The target is the acyl carrier protein of Corynebacterium.

Target sequence: MAVVSPQLTLNIREIISSATGLTVDEVDPTKALTKDLGIDSLSMVDIAVRCEDAFGVRMDDGVMANLATAEDVAEFIASHATRGLPEA

Starting antibody Fv, numbered sequentially along each chain: VH: EVQLLESGGGLVQPGGSLRLSCAASGFTLKNQYMSWVRQAPGKGLEWVSTIQDSETFKYDAESVKGRFTISRDNSKNTLYLQMNSLRAEDTAVYYCAKYTFLGSVGDYVNVLYPWGQGTLVTVSS VL: QSALTQPRSVSGSPGQSVTISCTGTRSDVGGYESVSWYQQHPGKAPKVIIYDDSRRPSGVPDRFSGSKSGNTASLTISGLQAEDEADYYCSALEDLKILFGGGTKVTVL

Predicted complex (target, then binder):
Amino acid sequence: MAVVSPQLTLNIREIISSATGLTVDEVDPTKALTKDLGIDSLSMVDIAVRCEDAFGVRMDDGVMANLATAEDVAEFIASHATRGLPEA
Amino acid sequence: EVQLLESGGGLVQPGGSLRLSCAASGFTLKNQYMSWVRQAPGKGLEWVSTIQDSETFKYDAESVKGRFTISRDNSKNTLYLQMNSLRAEDTAVYYCAKYTFLGSVGDYVNVLYPWGQGTLVTVSS
Amino acid sequence: QSALTQPRSVSGSPGQSVTISCTGTRSDVGGYESVSWYQQHPGKAPKVIIYDDSRRPSGVPDRFSGSKSGNTASLTISGLQAEDEADYYCSALEDLKILFGGGTKVTVL
């Protein structure tokens, strides 16, 4: 059981808020992005691209289909972190 | 190579305005988190402002809130700091820095990297 | 809201070790947020030397080490060299705001 920092979770909720127009409070981390929050498929793609750009992870269509909530997105990003500081 | 280059510093009178620029090269500024940090002569580092992946989420230090505005132009790959109602205590070298997310065990952590070289703002009569 | 507390200066002879403390609160140093350390030589921009409390970026010598216990983080420079003479700043987050310590000048005698 991994504990994801509140800061990463908040960053994910802010990205979703920016992509969808929902407020951060409306992006409940435990609610389903599509079923409960009504986020459409185009916005889901936008969220994935923003997360890929910010965190340096890959989020293809198969990955996004299995990520139901903002909490799931945060956990995926945390578990696939590979980026370190580049040398000089 | 990833680089940040500040410009726009100079001498300005109290109450005046100045816009700083930070040109990014070697990476695309769009959707990146960026910060301004300043350092008064002979003093320590002071965080000024951070812009998140969009214009919607910005955080400012209390000392500059309402007077300074961080923004970016993705088509020019450039970050800005609009400084209004300048005061003598705003005199400092202003650095831009990328607010970078790095992998950690089961999480991400944040670091300011890279930094630009800084641009000097002097607020004096 | 509050600055992180560092000593104003520390000094050591070449080859010795120096330790710089960074004391904050439970909500910044002691909480979920990681501590980073920046080195700044005169006239230069800061450079990150420690992040995530104790990790070194590639290219930073292993004589730089970081640790954290409770609300206090520490940077230790072992095998002190002349080029280590610089100002050192700790940093942490509090509610997405970036905090810095007041800075510590390291002098190599």

All structures and effects described here come from calculation, not from experiment.

## Mutant 1

VH N31Y + VL Y32D is predicted to impair binding. In the starting template, VH Asn31 of CDR-H1 hydrogen-bonds to target Asp53, and VL Tyr32 of CDR-L1 rests against target Pro6. A bulkier donor may fit the first site poorly, and a carboxylate may be a poor partner for proline, but the mutant cannot be placed reliably.

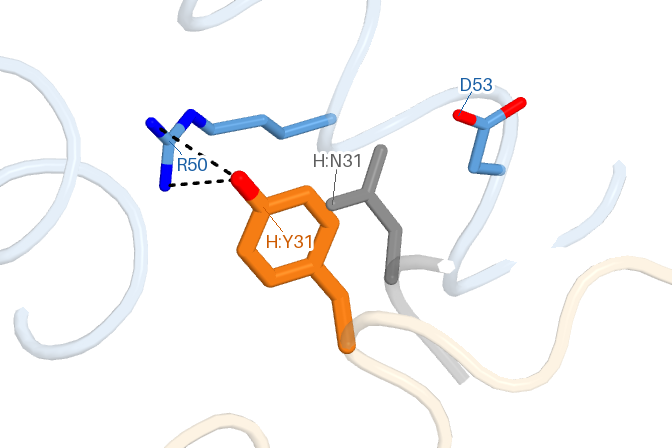
VH N31Y near target Arg50 and Asp53, with the old side chain gray, the new one orange and target residues blue. Each close-up shows one of several predicted models, with close polar atoms joined by dashes; the text follows the consensus of the predictions, so the two can differ.

## Mutant 2

VH D107N + VL L96I is predicted to be neutral. VH residue 107 of CDR-H3 only grazes target Ser5 and Ala78, charged or not. In CDR-L3, isoleucine loosens the packing of VL Leu96 against target Gln7 and Leu10. A new hydrogen bond from VL Glu33 to target Ser5 may offset a lost backbone bond between VH Gly103 and target Arg83. The template is unchanged.

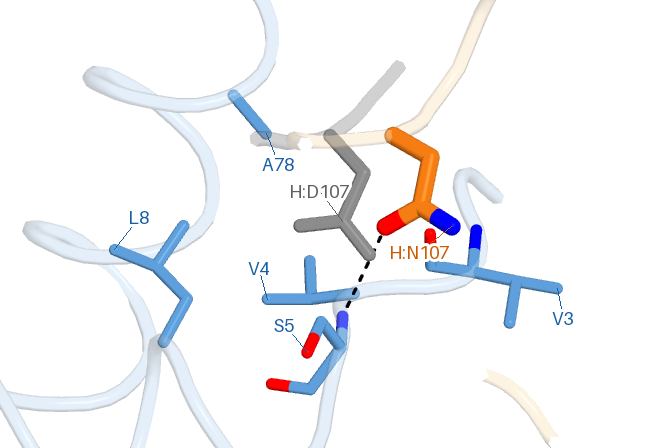
VH D107N beside target Val3, Ser5, Leu8 and Ala78.

## Mutant 3

The calculation disfavors VH F57N + VL P57F. VH Phe57 of CDR-H2 covers target Glu14, Ser17 and Val24, while VL Pro57 of CDR-L2 meets target Leu85. Losing nonpolar surface or reshaping the light-chain loop could be responsible; the modelled complex is too uncertain to say.

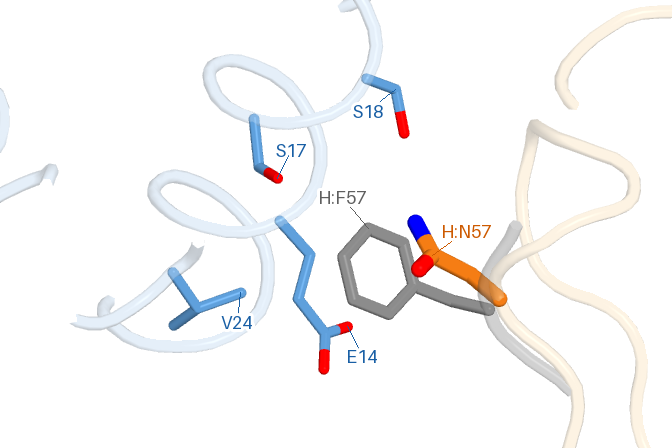
VH F57N, overlaid on the template's pose, near target Glu14, Ser17 and Val24.

## Mutant 4

VH F101N + S104L, both in CDR-H3, is expected to hurt. VH Phe101 lies against target Asn11 and Phe55, whereas VH Ser104 merely skims target Ala78 and Ala81. No dependable pose emerges. Loss of the aromatic packing is a plausible cause, though the added leucine may contribute.

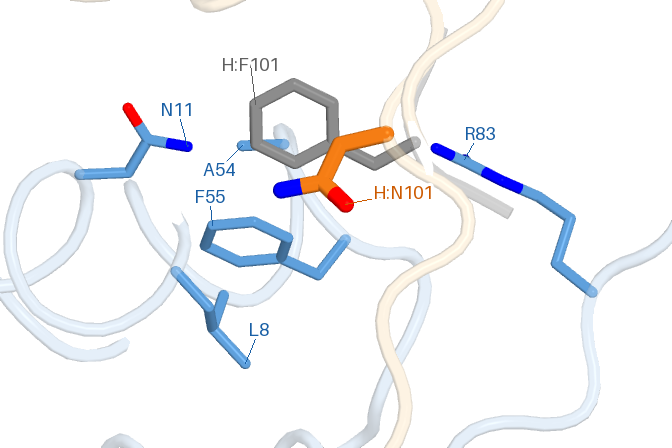
VH F101N, superimposed on the template's pose, with target Leu8, Asn11 and Phe55.

## Mutant 5

VH Y113P + VL Y32S is predicted to bind worse, and its placement is uncertain. Both changes remove a ring that meets a target proline: VH Tyr113 of CDR-H3 contacts Leu85 and Pro86, and VL Tyr32 contacts Pro6. Aromatic faces suit proline rings, so either loss could matter.

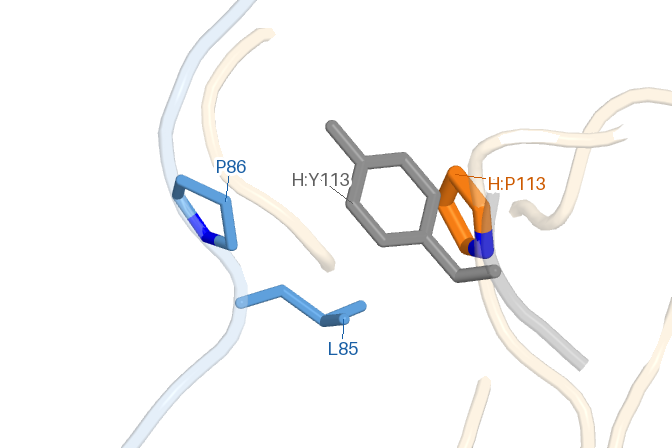
VH Y113P, laid onto the template's pose, beside target Leu85 and Pro86.

## Mutant 6

VH Y33N + Y108I is predicted to be deleterious. VH Tyr33 of CDR-H1 lightly touches target Asn11, Ile15 and Ala54. VH Tyr108 of CDR-H3 nestles among target Leu8, Phe55, Ile77 and Ala81 and hydrogen-bonds to the Phe55 backbone. Without a trustworthy model of the mutant, the cost cannot be assigned to either tyrosine.

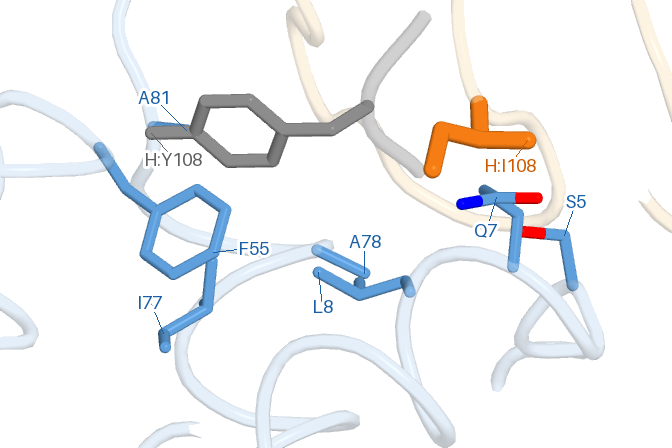
VH Y108I among target Leu8, Phe55, Ile77 and Ala81.

## Mutant 7

VH Q52Y + L102V is strongly favored by the calculation. In CDR-H2, VH Gln52 hardly reaches target Asn11 and Glu14, but tyrosine packs against target Ile15 and Ser18 and hydrogen-bonds to target Arg50. Nearby VH Asp53 and Phe57 also gain contact with Ser18. VH Val102 retains the leucine's contacts with target Gly84 and Leu85, although VH Gly103 loses its backbone bond to target Arg83.

The contacts suggest that the tyrosine supplies most of the gain, its ring covering nonpolar surface while its hydroxyl finds a polar partner. Both changes enter the template.

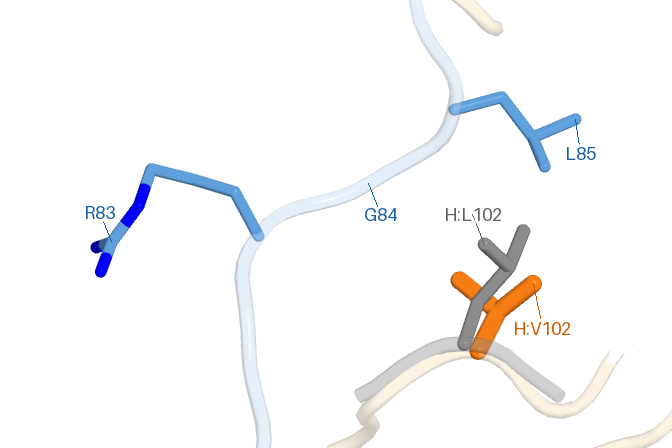
VH L102V beside target Arg83, Gly84 and Leu85.

## Mutant 8

VH Y33K + VL S58H is predicted to impair binding severely. In the new template, VH Tyr33 hydrogen-bonds to target Asn11 and Glu14 and leans on Asn11; VL Ser58 of CDR-L2 abuts target Glu87. Lysine might pair with a glutamate but lacks the ring's flat surface, and histidine may crowd its site. The pose is too doubtful to test either idea.

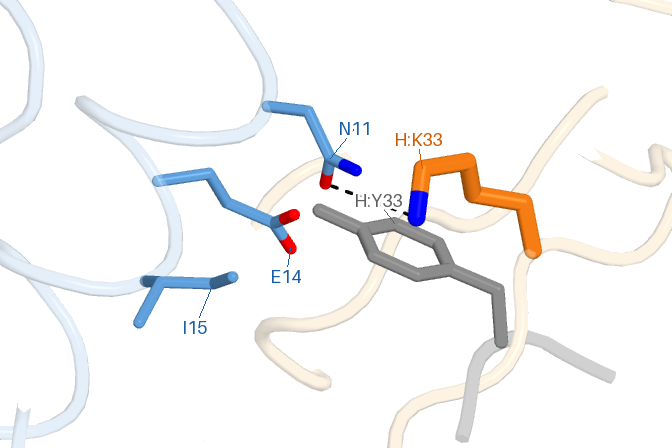
VH Y33K near target Asn11, Glu14 and Ile15.

## Mutant 9

VH Y52M + S104V is predicted to bind worse. VH Met52 settles against target Glu14, giving up the tyrosine's packing on target Ile15 and Ser18 and its bond to target Arg50. VH Tyr33 also loses its bond to target Asn11. Since VH residue 104 just brushes target Ala81 before and after, the loss probably arises at position 52.

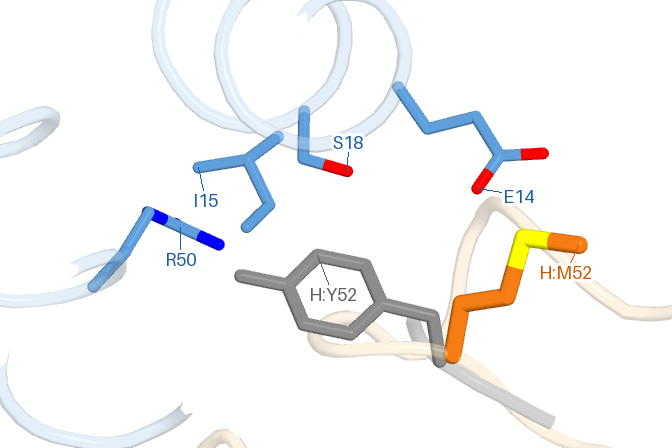
VH Y52M with target Glu14, Ile15, Ser18 and Arg50.

## Mutant 10

The calculation strongly disfavors VH S104V + Y108E. VH residue 104 remains peripheral. VH Glu108 keeps contact with target Leu8 and bonds to the target Ser5 backbone, but abandons the tyrosine's contacts with target Phe55, Ile77, Ala78, Ala81 and Thr82. VH Phe101 shifts toward this patch, leaving target Asn11 and Ala54. A charge beside such nonpolar surface is probably costly.

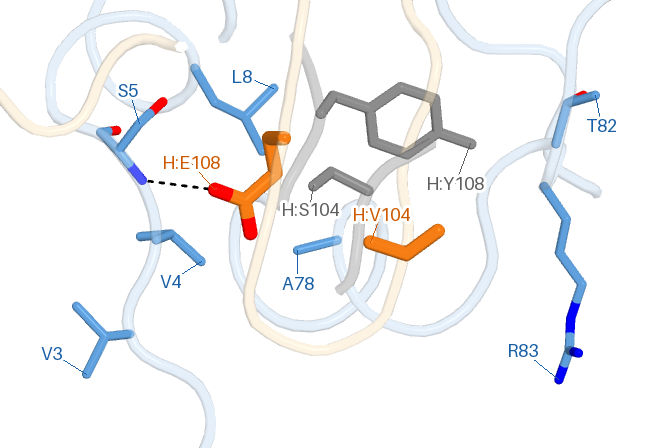
VH Y108E and S104V with target Ser5, Leu8, Ala78 and Thr82.

## Mutant 11

VH G103I + VL Y51Q is expected to hurt considerably and yields no credible pose. VH Gly103 of CDR-H3 makes only glancing contact with target Ala81, Thr82 and Arg83, while the framework residue VL Tyr51 lies against target Leu85. The pair adds bulk at one site and removes aromatic cover at the other, and this mutant cannot separate the effects.

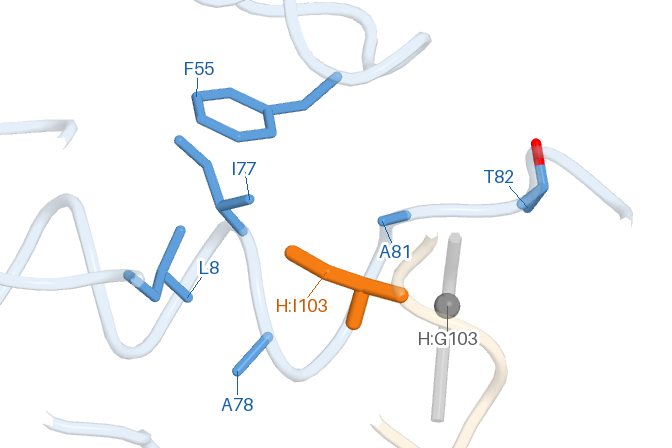
VH G103I near target Phe55, Ile77, Ala81 and Thr82.

## Mutant 12

VH Q32Y + Y52L is predicted to be highly deleterious. VH Gln32 of CDR-H1 hydrogen-bonds to the target Asp53 backbone, a bond that tyrosine may be too bulky to reproduce. Leucine at VH 52, like methionine, has no hydroxyl to offer target Arg50. Both explanations are tentative because the complex is poorly defined.

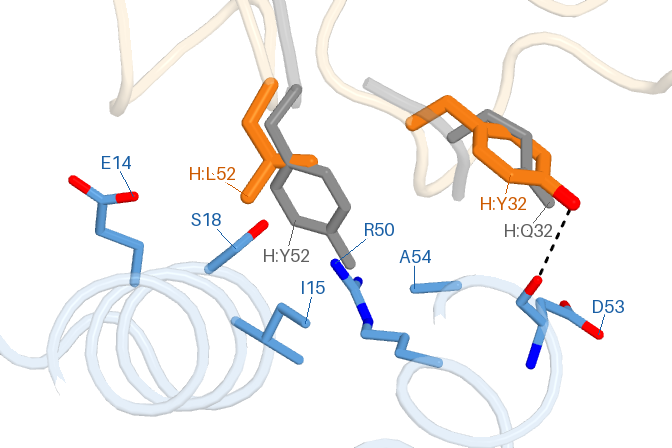
VH Y52L and Q32Y with target Ile15, Ser18, Arg50 and Asp53.

## Mutant 13

VH F57I + G103I is predicted to improve binding. VH Ile57 keeps contact with target Glu14 but relinquishes target Ser17, Ser18 and Val24. VH Ile103 packs against target Ala81, Thr82 and Arg83 and restores the backbone bond to Arg83, which plausibly outweighs that loss. Both changes join the template.

Because G103I is accommodated here, suspicion in mutant 11 falls on VL Y51Q, although neither change is tested alone.

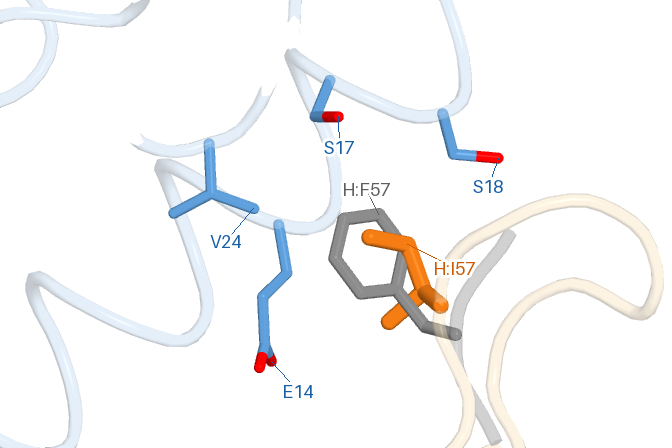
VH F57I beside target Glu14, Ser17, Ser18 and Val24.

## Mutant 14

VH Y108S + VL L96N is predicted to be beneficial. Of the tyrosine's partners, VH Ser108 retains only target Leu8. VL Leu96 scarcely meets the target in the template, whereas asparagine hydrogen-bonds to target Gln7 and Glu14. Its amide, both donor and acceptor, suits these polar neighbors and may explain the gain.

VH Tyr108 is thus dispensable in this setting, perhaps because VH Ile103 now covers part of the same patch. Both changes are carried into the template.

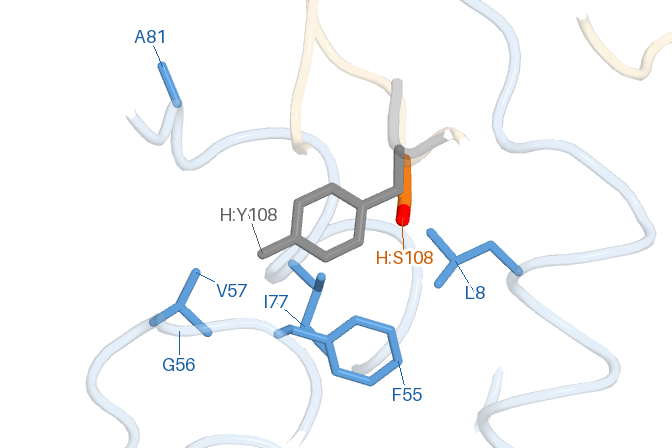
VH Y108S near target Leu8, Phe55, Ile77 and Ala81.

## Mutant 15

VH V111L + VL N96Y is predicted to bind much worse. VH residue 111 of CDR-H3 contacts target Leu85 as either valine or leucine. VL Tyr96, however, loses the bonds to target Gln7 and Glu14 and makes no lasting contact. This is the likelier cause, and a salt bridge gained between VH Asp53 and target Arg50 does not compensate. The template stands.

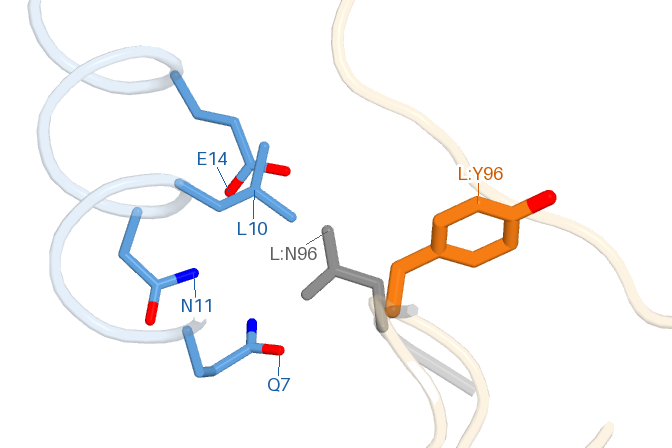
VL N96Y with target Gln7, Leu10, Asn11 and Glu14.

## What the predictions favor

The best design is mutant 14, which carries VH Q52Y + F57I + L102V + G103I + Y108S and VL L96N. It has a confidently modelled interface and is predicted to bind far better than the starting antibody.

Final sequence: VH: EVQLLESGGGLVQPGGSLRLSCAASGFTLKNQYMSWVRQAPGKGLEWVSTIYDSETIKYDAESVKGRFTISRDNSKNTLYLQMNSLRAEDTAVYYCAKYTFVISVGDSVNVLYPWGQGTLVTVSS VL: QSALTQPRSVSGSPGQSVTISCTGTRSDVGGYESVSWYQQHPGKAPKVIIYDDSRRPSGVPDRFSGSKSGNTASLTISGLQAEDEADYYCSALEDNKILFGGGTKVTVL

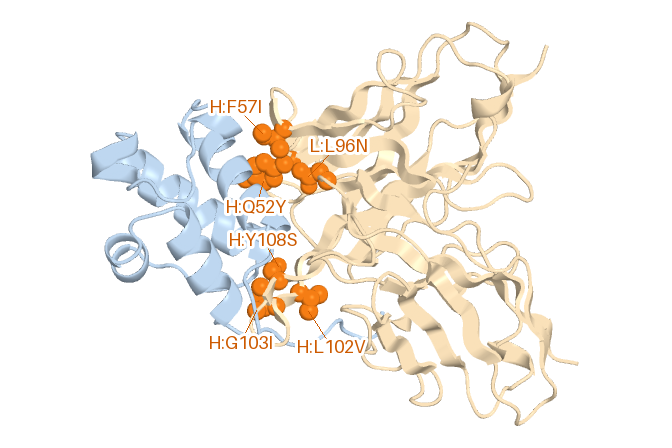
The final complex, with the target pale blue, the antibody pale orange and side chains that differ from the start as orange spheres.

Since every mutant pairs two changes, preferences at single positions are inferences. Along the target's helical face, the predictions favor hydrogen-bonding side chains: tyrosine at VH 52 for Ile15, Ser18 and Arg50, tyrosine at VH 33 for Asn11 and Glu14, asparagine at VL 96 for Gln7 and Glu14, and amides at VH 31 and 32 for Asp53.

Elsewhere they favor nonpolar packing. VH Phe101 meets target Ala54 and Phe55, and VH Ile103 finally lies against target Ile77, Ala78, His80 and Thr82. Target Leu85 is enclosed by VH Val102, Val111 and Tyr113 with VL Tyr51 and Pro57, while VL Tyr32 covers target Pro6.

Aromatic bulk is not needed everywhere, as isoleucine serves at VH 57 and serine at VH 108 in the final setting. The calculations argue against a negative charge at VH 108, an aliphatic residue at VH 52, a large ring at VL 96, and stripping the rings around the target's Leu85 and Pro86.